User: What chemical problem does this site on keratin, type II cuticular Hb1, from Fructobacillus tropaeoli, pose for an 89-residue minibinder?

The target, possibly a single domain: MVDHEVAFYQKRVGQAKTTVELARTLADGLHAINDVANPDLQIDYQPVSLAEVKVAVVALEERGRSTKKRFEEIDHTEPASLLSQEKLVTEAVNQGLTAIHDAKTKQELKVALEQALVAIDGVAEPQLIKEFQPVSAADRKQAMDQVVAAGLQKK

The starting binder: SDDDDEESEEERKLLEELEELEEVYEEAQENPDNEEIVEELEEMLEDIVDEILEKGLPYGQYALFILEIYDFLEEYEKRKKKKRRKKRR

Co-folded model of the target and the binder:
């Protein structure tokens, strides 16, 4: 029994790609091994409840929808940029949903939701169409140089 | 529309309920072994969560607060189990 659990979690530790995946896989493995190896000692583990998962999922999906709506309400956005940034919001939501459903502890659930909300809030707003973009320092300089050049030609 | 006005009133009522929940949570944090206060907190949390999920009300900024209370209730149950183990002696 213990040897099977050790081998199983050794493989999953080797497959983890992020620090969060590694920490979760290690915590799961240690928890499962301790339960098997110490049958007389019960570890008081309360898994994440369905209500907690639903609270996190609904909050995450709500943030994604409200962020997309905010992007859609920005005047003069470039259509391809709007679509691209909404896709990034959707990707952040989907990554957060995966992390929420994979959470094994209340702490992992809180971290998963917090990180997903930060990721959504970090998605940049769509770019505006060129006519409404802020003037860059380079564009201002170029325009000034052209005015000066035009003045010199008149002389 | 009328829906926007009703949604705003329900959101305001939800905010009031969440403020009350916060007050009870603070009292529970100050009296973490008081079973009556902690049970009131748990009951109030469950009622608010059921309402939020049933009505689909926007509560996003409070989600982490709600999860924090679930974590507090778990720690309470752990302490309660420790006390029962000590009493067996």
């Amino acid at each position: 029994m213990v040897d099977h659990e050790v081998a199983f979690y050794q493989k999953r530790v080797g497959q983890a790609k992020t620090t969060v995946e590694l920490a979760r896989t290690l915590a799961d493995g240690l928890h499962a091994i301790n339960d098997v190896a110490n049958p007389d000692l019960q570890i008081d583990y309360q898994p994440v409840s369905l209500a907690e998962v639903k609270v996190a999922v609904v909050a995450l999906e709500e943030r994604g929808r409200s962020t997309k709506k905010r992007f859609e309400e920005i005047d003069h956005t470039e259509p391809a940029s709007l679509l691209s940034q909404e896709k990034l919001v959707t990707e952040a939501v989907n990554q957060g949903l995966t992390a929420i459903h994979d959470a094994k502890t209340k702490q992992e659930l809180k971290v998963a939701l917090e990180q997903a909300l930060v990721a959504i809030d970090g998605v940049a707003e769509p770019q505006l169409i060129k006519e409404f973009q802020p003037v860059s320092a380079a564009d201002r300089k170029q325009a000034m140089d052209q005015v000066v050049a035009a003045g010199l030609q008149k002389k | 529309s009328d829906d926007d006005d009703e949604e705003s009133e329900e959101e305001r009522k939800l905010l009031e309920e969440l403020e009350e929940l916060e007050e009870v949570y603070e009292e529970a944090q100050e009296n973490p072994d008081n079973e009556e206060i902690v049970e009131e907190l748990e009951e109030m949390l469950e009622d608010i969560v059921d309402e939020i999920l049933e009505k689909g009300l926007p509560y996003g900024q409070y989600a982490l607060f709600i999860l924090e209370i679930y974590d507090f209730l778990e720690e309470y149950e752990k302490r309660k189990k420790k006390k029962r183990r000590k009493k067996r002696r």

Advisor: The site is mostly helical and mixes valine, alanine and leucine with lysine, arginine and glutamate. A binder has to cover nonpolar surface while accommodating charges of both signs. All structures here, and all gains, losses and neutral effects, are computed rather than measured.

User: The binder's Leu67, in its third helix, rests against the target's Glu52, Val55, Leu109 and Lys110. Would L67T strengthen the grip?

Advisor: No, the predicted grip is far weaker, with no reliable placement on the target. Threonine is shorter and more polar, so it probably cannot fill the space between those residues.

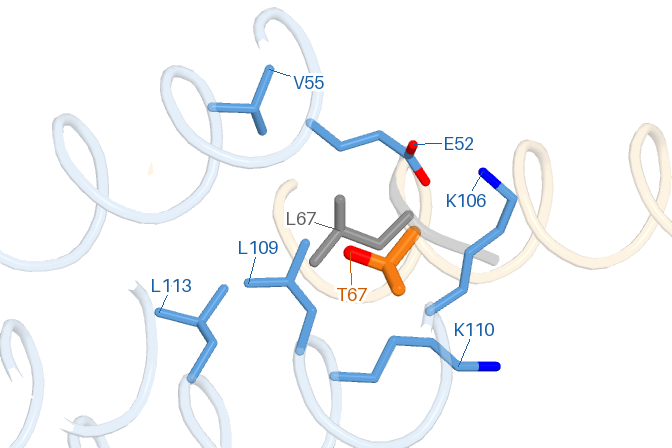
L67T laid onto the earlier pose near Glu52, Val55, Leu109 and Lys110, with the old side chain gray, the new one orange and target residues blue. Each close-up shows one of several predicted models, with close polar atoms joined by dashes; the description keeps to bonds found in a majority of the models.

User: Back on the starting design, loop residue Pro58 contacts the target's Glu62. Does P58F, together with L67I at that same leucine, do anything to binding?

Advisor: Yes, it greatly weakens predicted binding, and the docking is uncertain. Isoleucine branches nearer the backbone than leucine and may fit poorly, but this variant cannot separate the two changes.

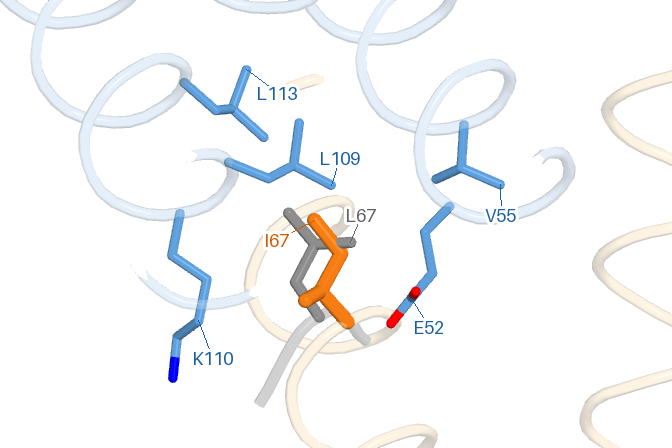
L67I beside the target's Glu52, Val55, Leu109 and Lys110.

User: Leu64, in the binder's third helix, meets the target's Lys110, Leu113 and Glu114. Would you expect L64F to help engagement?

Advisor: Yes, it should help, and this variant becomes the incumbent, the best design so far. Phenylalanine keeps those partners and also reaches the target's Leu117. The extra nonpolar coverage seems to outweigh the binder's Tyr59 losing contact with the target's Val55 and Val58, including a hydrogen bond to the Val55 backbone.

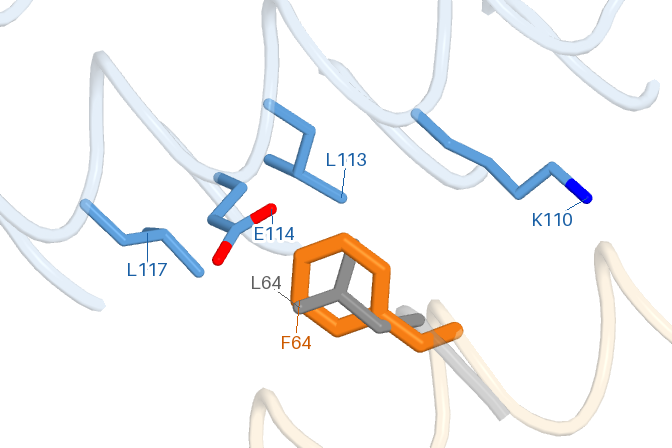
L64F with the target's Lys110, Leu113, Glu114 and Leu117.

User: Further along that helix, the incumbent's Glu74 lies against the target's Gln46 and Lys106. With E74K, would you call it a stronger or weaker binder?

Advisor: Much weaker, by prediction, and no dependable pose emerges. The change brings a positive charge next to the target's Lys106, so repulsion is a plausible cause.

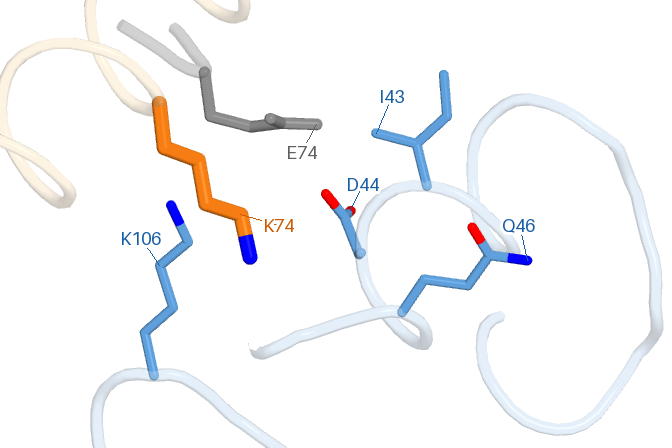
E74K near the target's Asp44, Gln46 and Lys106.

User: The binder's Tyr70, a turn earlier, leans on the target's Glu52. Would Y70R tighten the hold?

Advisor: No, the modelled hold is far looser, and the binder's position becomes unclear. Arginine could in principle pair with glutamate, but that apparently does not replace the broad face of a ring.

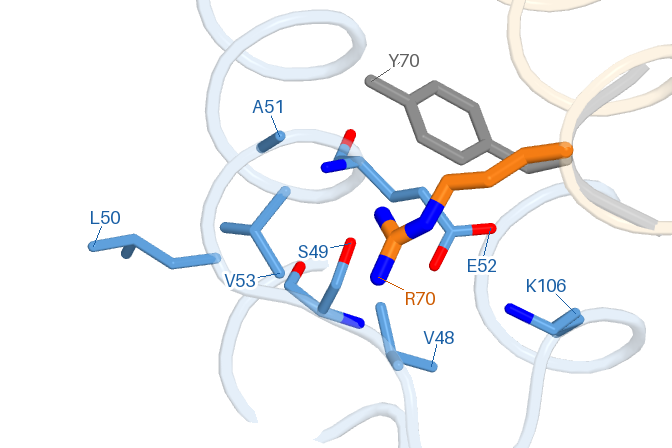
Y70R laid onto the earlier pose near the target's Ala51, Glu52 and Lys106.

User: Ala63, also in the third helix, just grazes the target's Val55, Ala59 and Leu113. Does A63N combined with Y70R affect binding?

Advisor: Yes, predicted binding falls far below the incumbent's, again without a credible pose. Asparagine could be awkward among nonpolar neighbours, but Y70R does this much alone, so the effect of A63N is unknown.

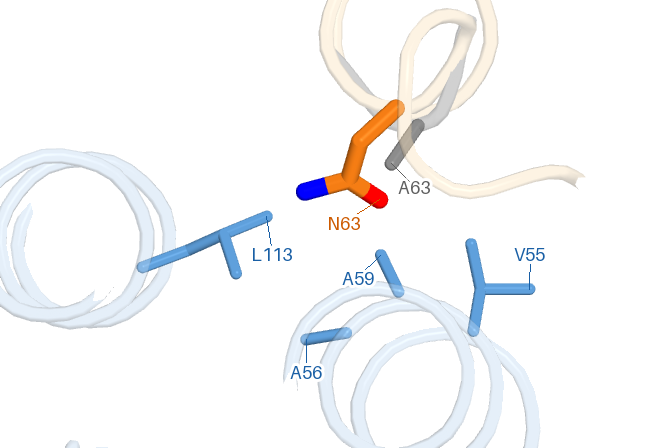
A63N laid onto the earlier pose among the target's Val55, Ala59 and Leu113.

User: In the incumbent, Pro58 only brushes the target's Glu62. Would you expect P58F alone to help?

Advisor: No, predicted engagement is about the same, and the incumbent stays. The ring reaches the target's Val55 and Ala59, while the binder's Lys78 loses the target's Asp44, so the effects may cancel. This points toward L67I as the trouble in the earlier pair, although that design still had Leu64.

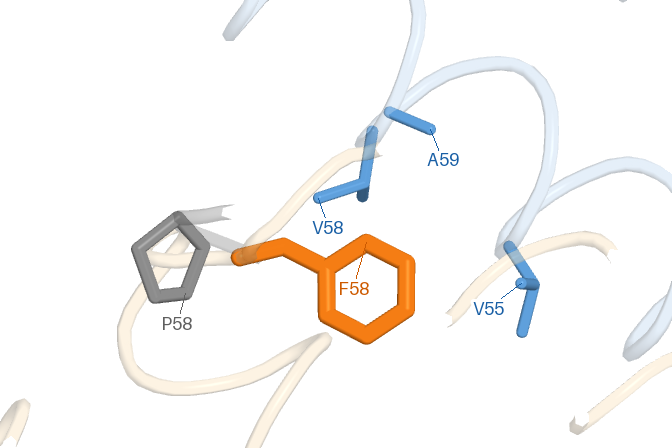
P58F near the target's Val55, Val58 and Ala59, with the old binder laid onto the new pose.

User: The binder's Phe64 covers the target's Lys110, Leu113, Glu114 and Leu117. Does F64M make a stronger or weaker binder?

Advisor: Weaker, in the prediction. Methionine keeps the first three but misses Leu117, as leucine did. A slim, flexible chain probably covers this patch less well than a ring.

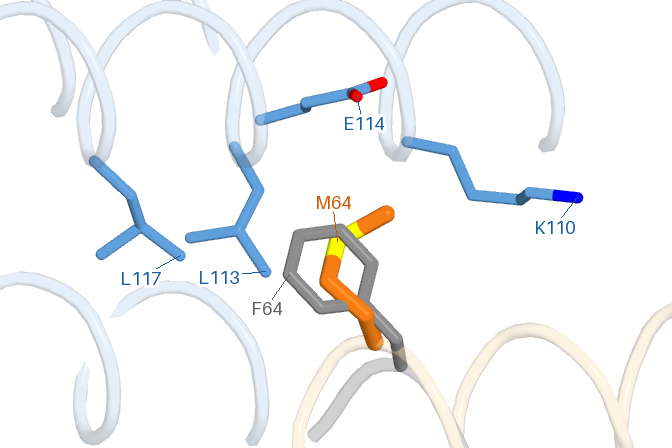
F64M with the target's Lys110, Leu113, Glu114 and Leu117.

User: In the binder's third helix, Gln61 has no lasting target contact, while Asp71 forms a salt bridge with the target's Lys110 and sits near its like-charged Glu52. Would Q61A with D71Q strengthen the grip?

Advisor: No, the computed grip weakens. Ala61 stays uninvolved. Gln71 touches the target's Lys106 and Lys110 and hydrogen-bonds to the latter, and the binder's Tyr59 backbone gains a hydrogen bond to the target's Glu62. These may not repay the lost salt bridge, though Q61A could also contribute.

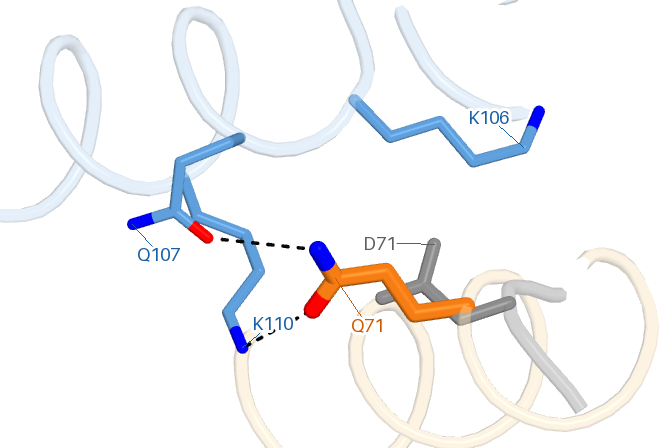
D71Q beside the target's Lys106, Gln107 and Lys110.

User: The binder's loop residue Leu57 skims the target's Val58 and Glu62. Does L57P do anything when paired with F64T, which replaces the ring over the target's Leu113 and Leu117?

Advisor: Yes, the pair sharply weakens predicted binding and leaves the complex poorly defined. Threonine offers much less nonpolar surface, and proline may distort the loop. Either or both could be responsible.

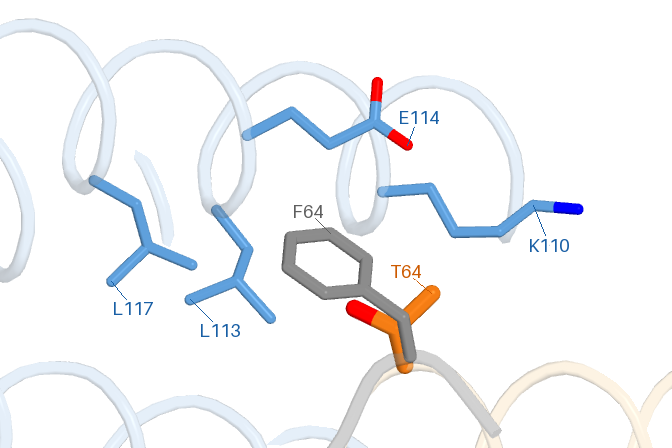
F64T near the target's Lys110, Leu113, Glu114 and Leu117.

User: Would you expect P58N with Y70L to help, replacing the proline by the target's Glu62 and the tyrosine on its Glu52?

Advisor: No, they should hinder engagement severely, and no trustworthy arrangement appears. Losing the tyrosine ring is a possible cause, as with Y70R, but the asparagine's share cannot be separated out.

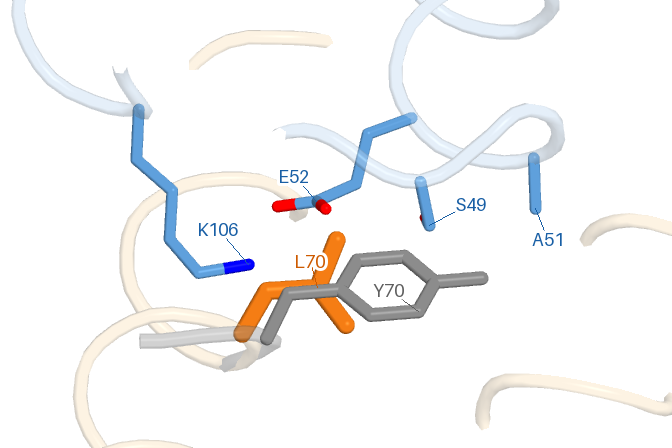
Y70L laid onto the earlier pose near the target's Ala51, Glu52 and Lys106.

User: Gly60, at the start of the binder's third helix, makes no consistent target contact, and Phe64 spans the target's Lys110 to Leu117. Is the binder stronger or weaker with G60E and F64I?

Advisor: Far weaker, as modelled. Glu60 touches the target's Ala59 and forms a salt bridge with its Arg63, but approaches its negative Glu62. Ile64 keeps only the target's Leu113 and Glu114. The binder's Leu53 and Tyr59 gain contact with the target's Val58, and Tyr59 regains its hydrogen bond to Val55. Repulsion or reduced coverage could outweigh those gains, but neither change is isolated.

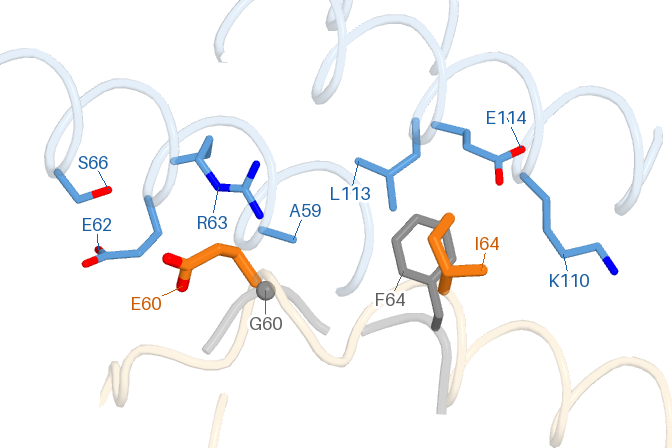
G60E and F64I with the target's Ala59, Glu62, Arg63, Leu113 and Glu114.

User: Would F64Y, adding a hydroxyl to the ring over the target's Leu113 and Leu117, strengthen the grip?

Advisor: No, the predicted grip is much weaker, with no convincing pose. The hydroxyl may crowd the patch or be buried without a partner, which suggests that being aromatic is not enough here.

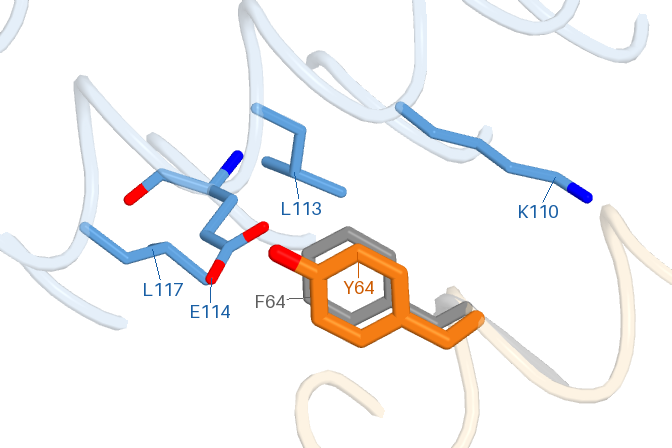
F64Y beside the target's Lys110, Leu113, Glu114 and Leu117.

User: Does Y70V, at the tyrosine resting on the target's Glu52, do anything to binding?

Advisor: Yes, it weakens computed binding greatly, and the placement is doubtful. Valine is short and less suited to a helix. Taken with the arginine and leucine variants, this suggests that tyrosine's shape or hydroxyl matters.

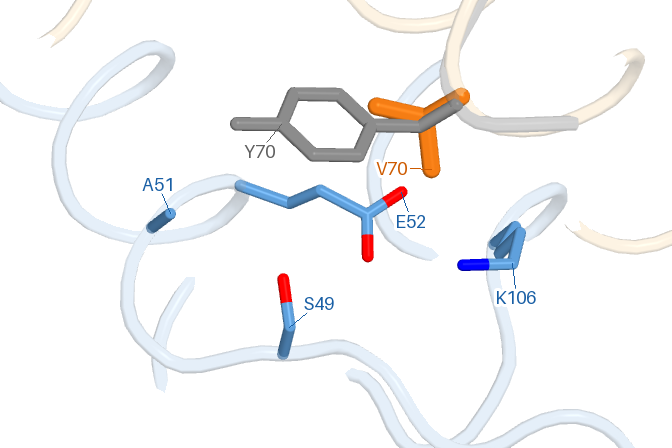
Y70V laid onto the earlier pose near the target's Ala51, Glu52 and Lys106.

User: Would you expect P58L to help, given the proline's glancing contact with the target's Glu62?

Advisor: Yes, it should, and this becomes the incumbent, keeping Phe64. Leu58 settles against the target's Ala59. The binder's Ile52 gains the target's Val58, and its Gly56 backbone hydrogen-bonds to the target's Arg65, though Lys78 loses the target's Asp44. Phenylalanine also reached Ala59 with no net gain, so the benefit may come from how leucine lets the loop sit.

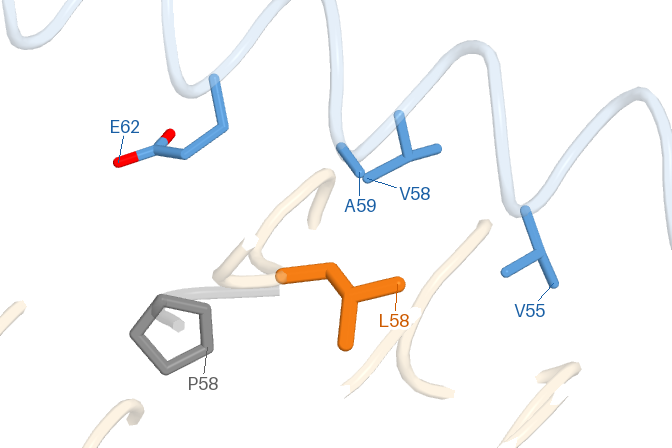
P58L near the target's Val55, Val58, Ala59 and Glu62.

User: Glu75, in the binder's third helix, hardly reaches the target's Gln46. Stronger or weaker with E75Q?

Advisor: Neither; predicted binding is comparable, and the incumbent stays. Gln75 makes no persistent target contact, so this position is probably too peripheral for its charge to matter much.

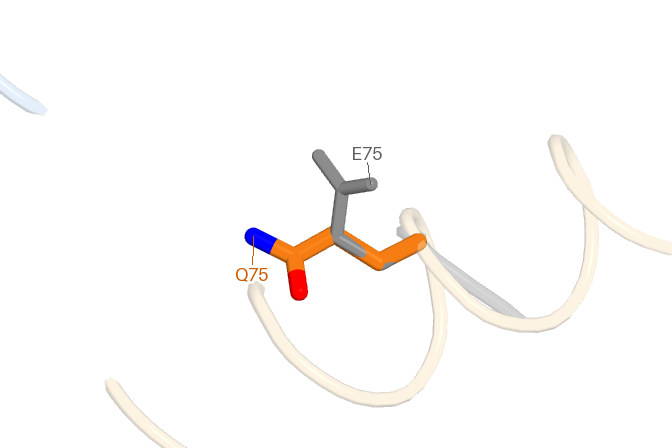
E75Q with the old binder laid onto the new pose and no target residue close enough to draw.

User: The binder's Asp71 still pairs with the target's Lys110, close to its Glu52. Would D71I strengthen the hold?

Advisor: No, the predicted hold is far weaker. Isoleucine touches only the target's Lys106. Losing the salt bridge seems to cost more than removing the like charge saves. That also fits the milder loss in the D71Q variant, which retained a hydrogen bond to Lys110.

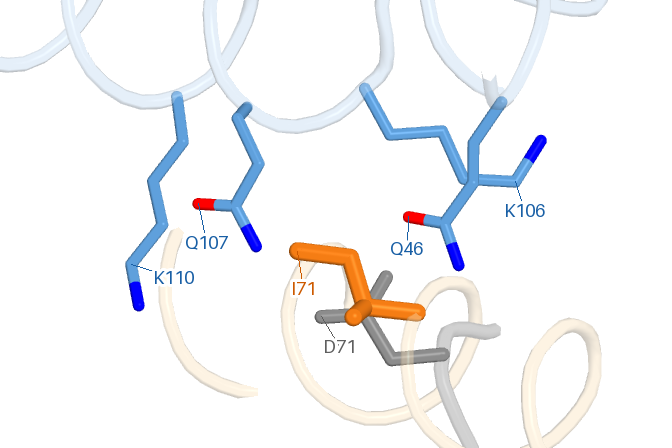
D71I near the target's Gln46, Lys106 and Lys110.

User: The incumbent's Leu57 lightly touches the target's Val58 and Glu62, while Glu74 contacts the target's Gln46 and now forms a salt bridge with its Lys106. Do L57A and E74Q together affect binding?

Advisor: Yes, they strengthen predicted binding, and both are carried forward. Ala57 grazes the target's Val58, Glu62 and Arg65. Gln74 stays against Lys106 without the salt bridge or the Gln46 contact, and the binder's Ile52 loses the target's Val58. These contacts do not explain the gain, and neither change can be credited alone.

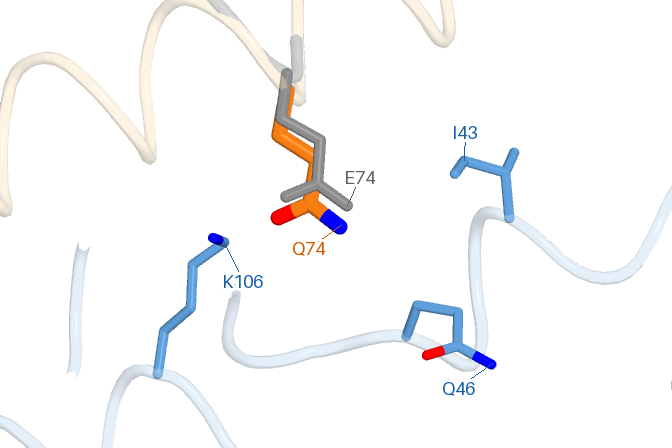
E74Q beside the target's Ile43, Gln46 and Lys106.

User: Which design is best overall?

Advisor: The one carrying L64F, P58L, L57A and E74Q. It is predicted to bind far better than the start, with a confidently modelled interface.

Its sequence: SDDDDEESEEERKLLEELEELEEVYEEAQENPDNEEIVEELEEMLEDIVDEILEKGALYGQYAFFILEIYDFLQEYEKRKKKKRRKKRR

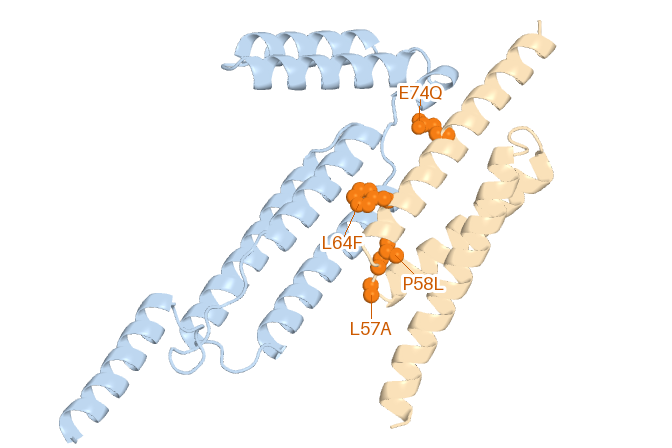
The whole final complex, with the target pale blue, the binder pale orange and side chains that differ from the start as orange spheres.

User: What does this target want from a binder?

Advisor: The predictions favor an interface carried by the binder's third helix: phenylalanine at 64 reaching the target's Leu113 and Leu117, leucine at 67 between its Glu52, Leu109 and Lys110, tyrosine at 70 on its Glu52, and aspartate at 71 paired with its Lys110. In the loop they favor leucine at 58 against the target's Ala59. Alanine at 57 and glutamine at 74 are supported only as a pair.

The binder's Val49 and Ile66 cover the target's Val55, while Leu53, Gly56 and Lys78 meet its Lys54, Arg65 and Asp44 respectively, though none of these binder positions is varied here.

The predictions argue against methionine or tyrosine at 64, threonine and probably isoleucine at 67, arginine or valine at 70, losing the charge at 71, and lysine at 74 beside the target's Lys106.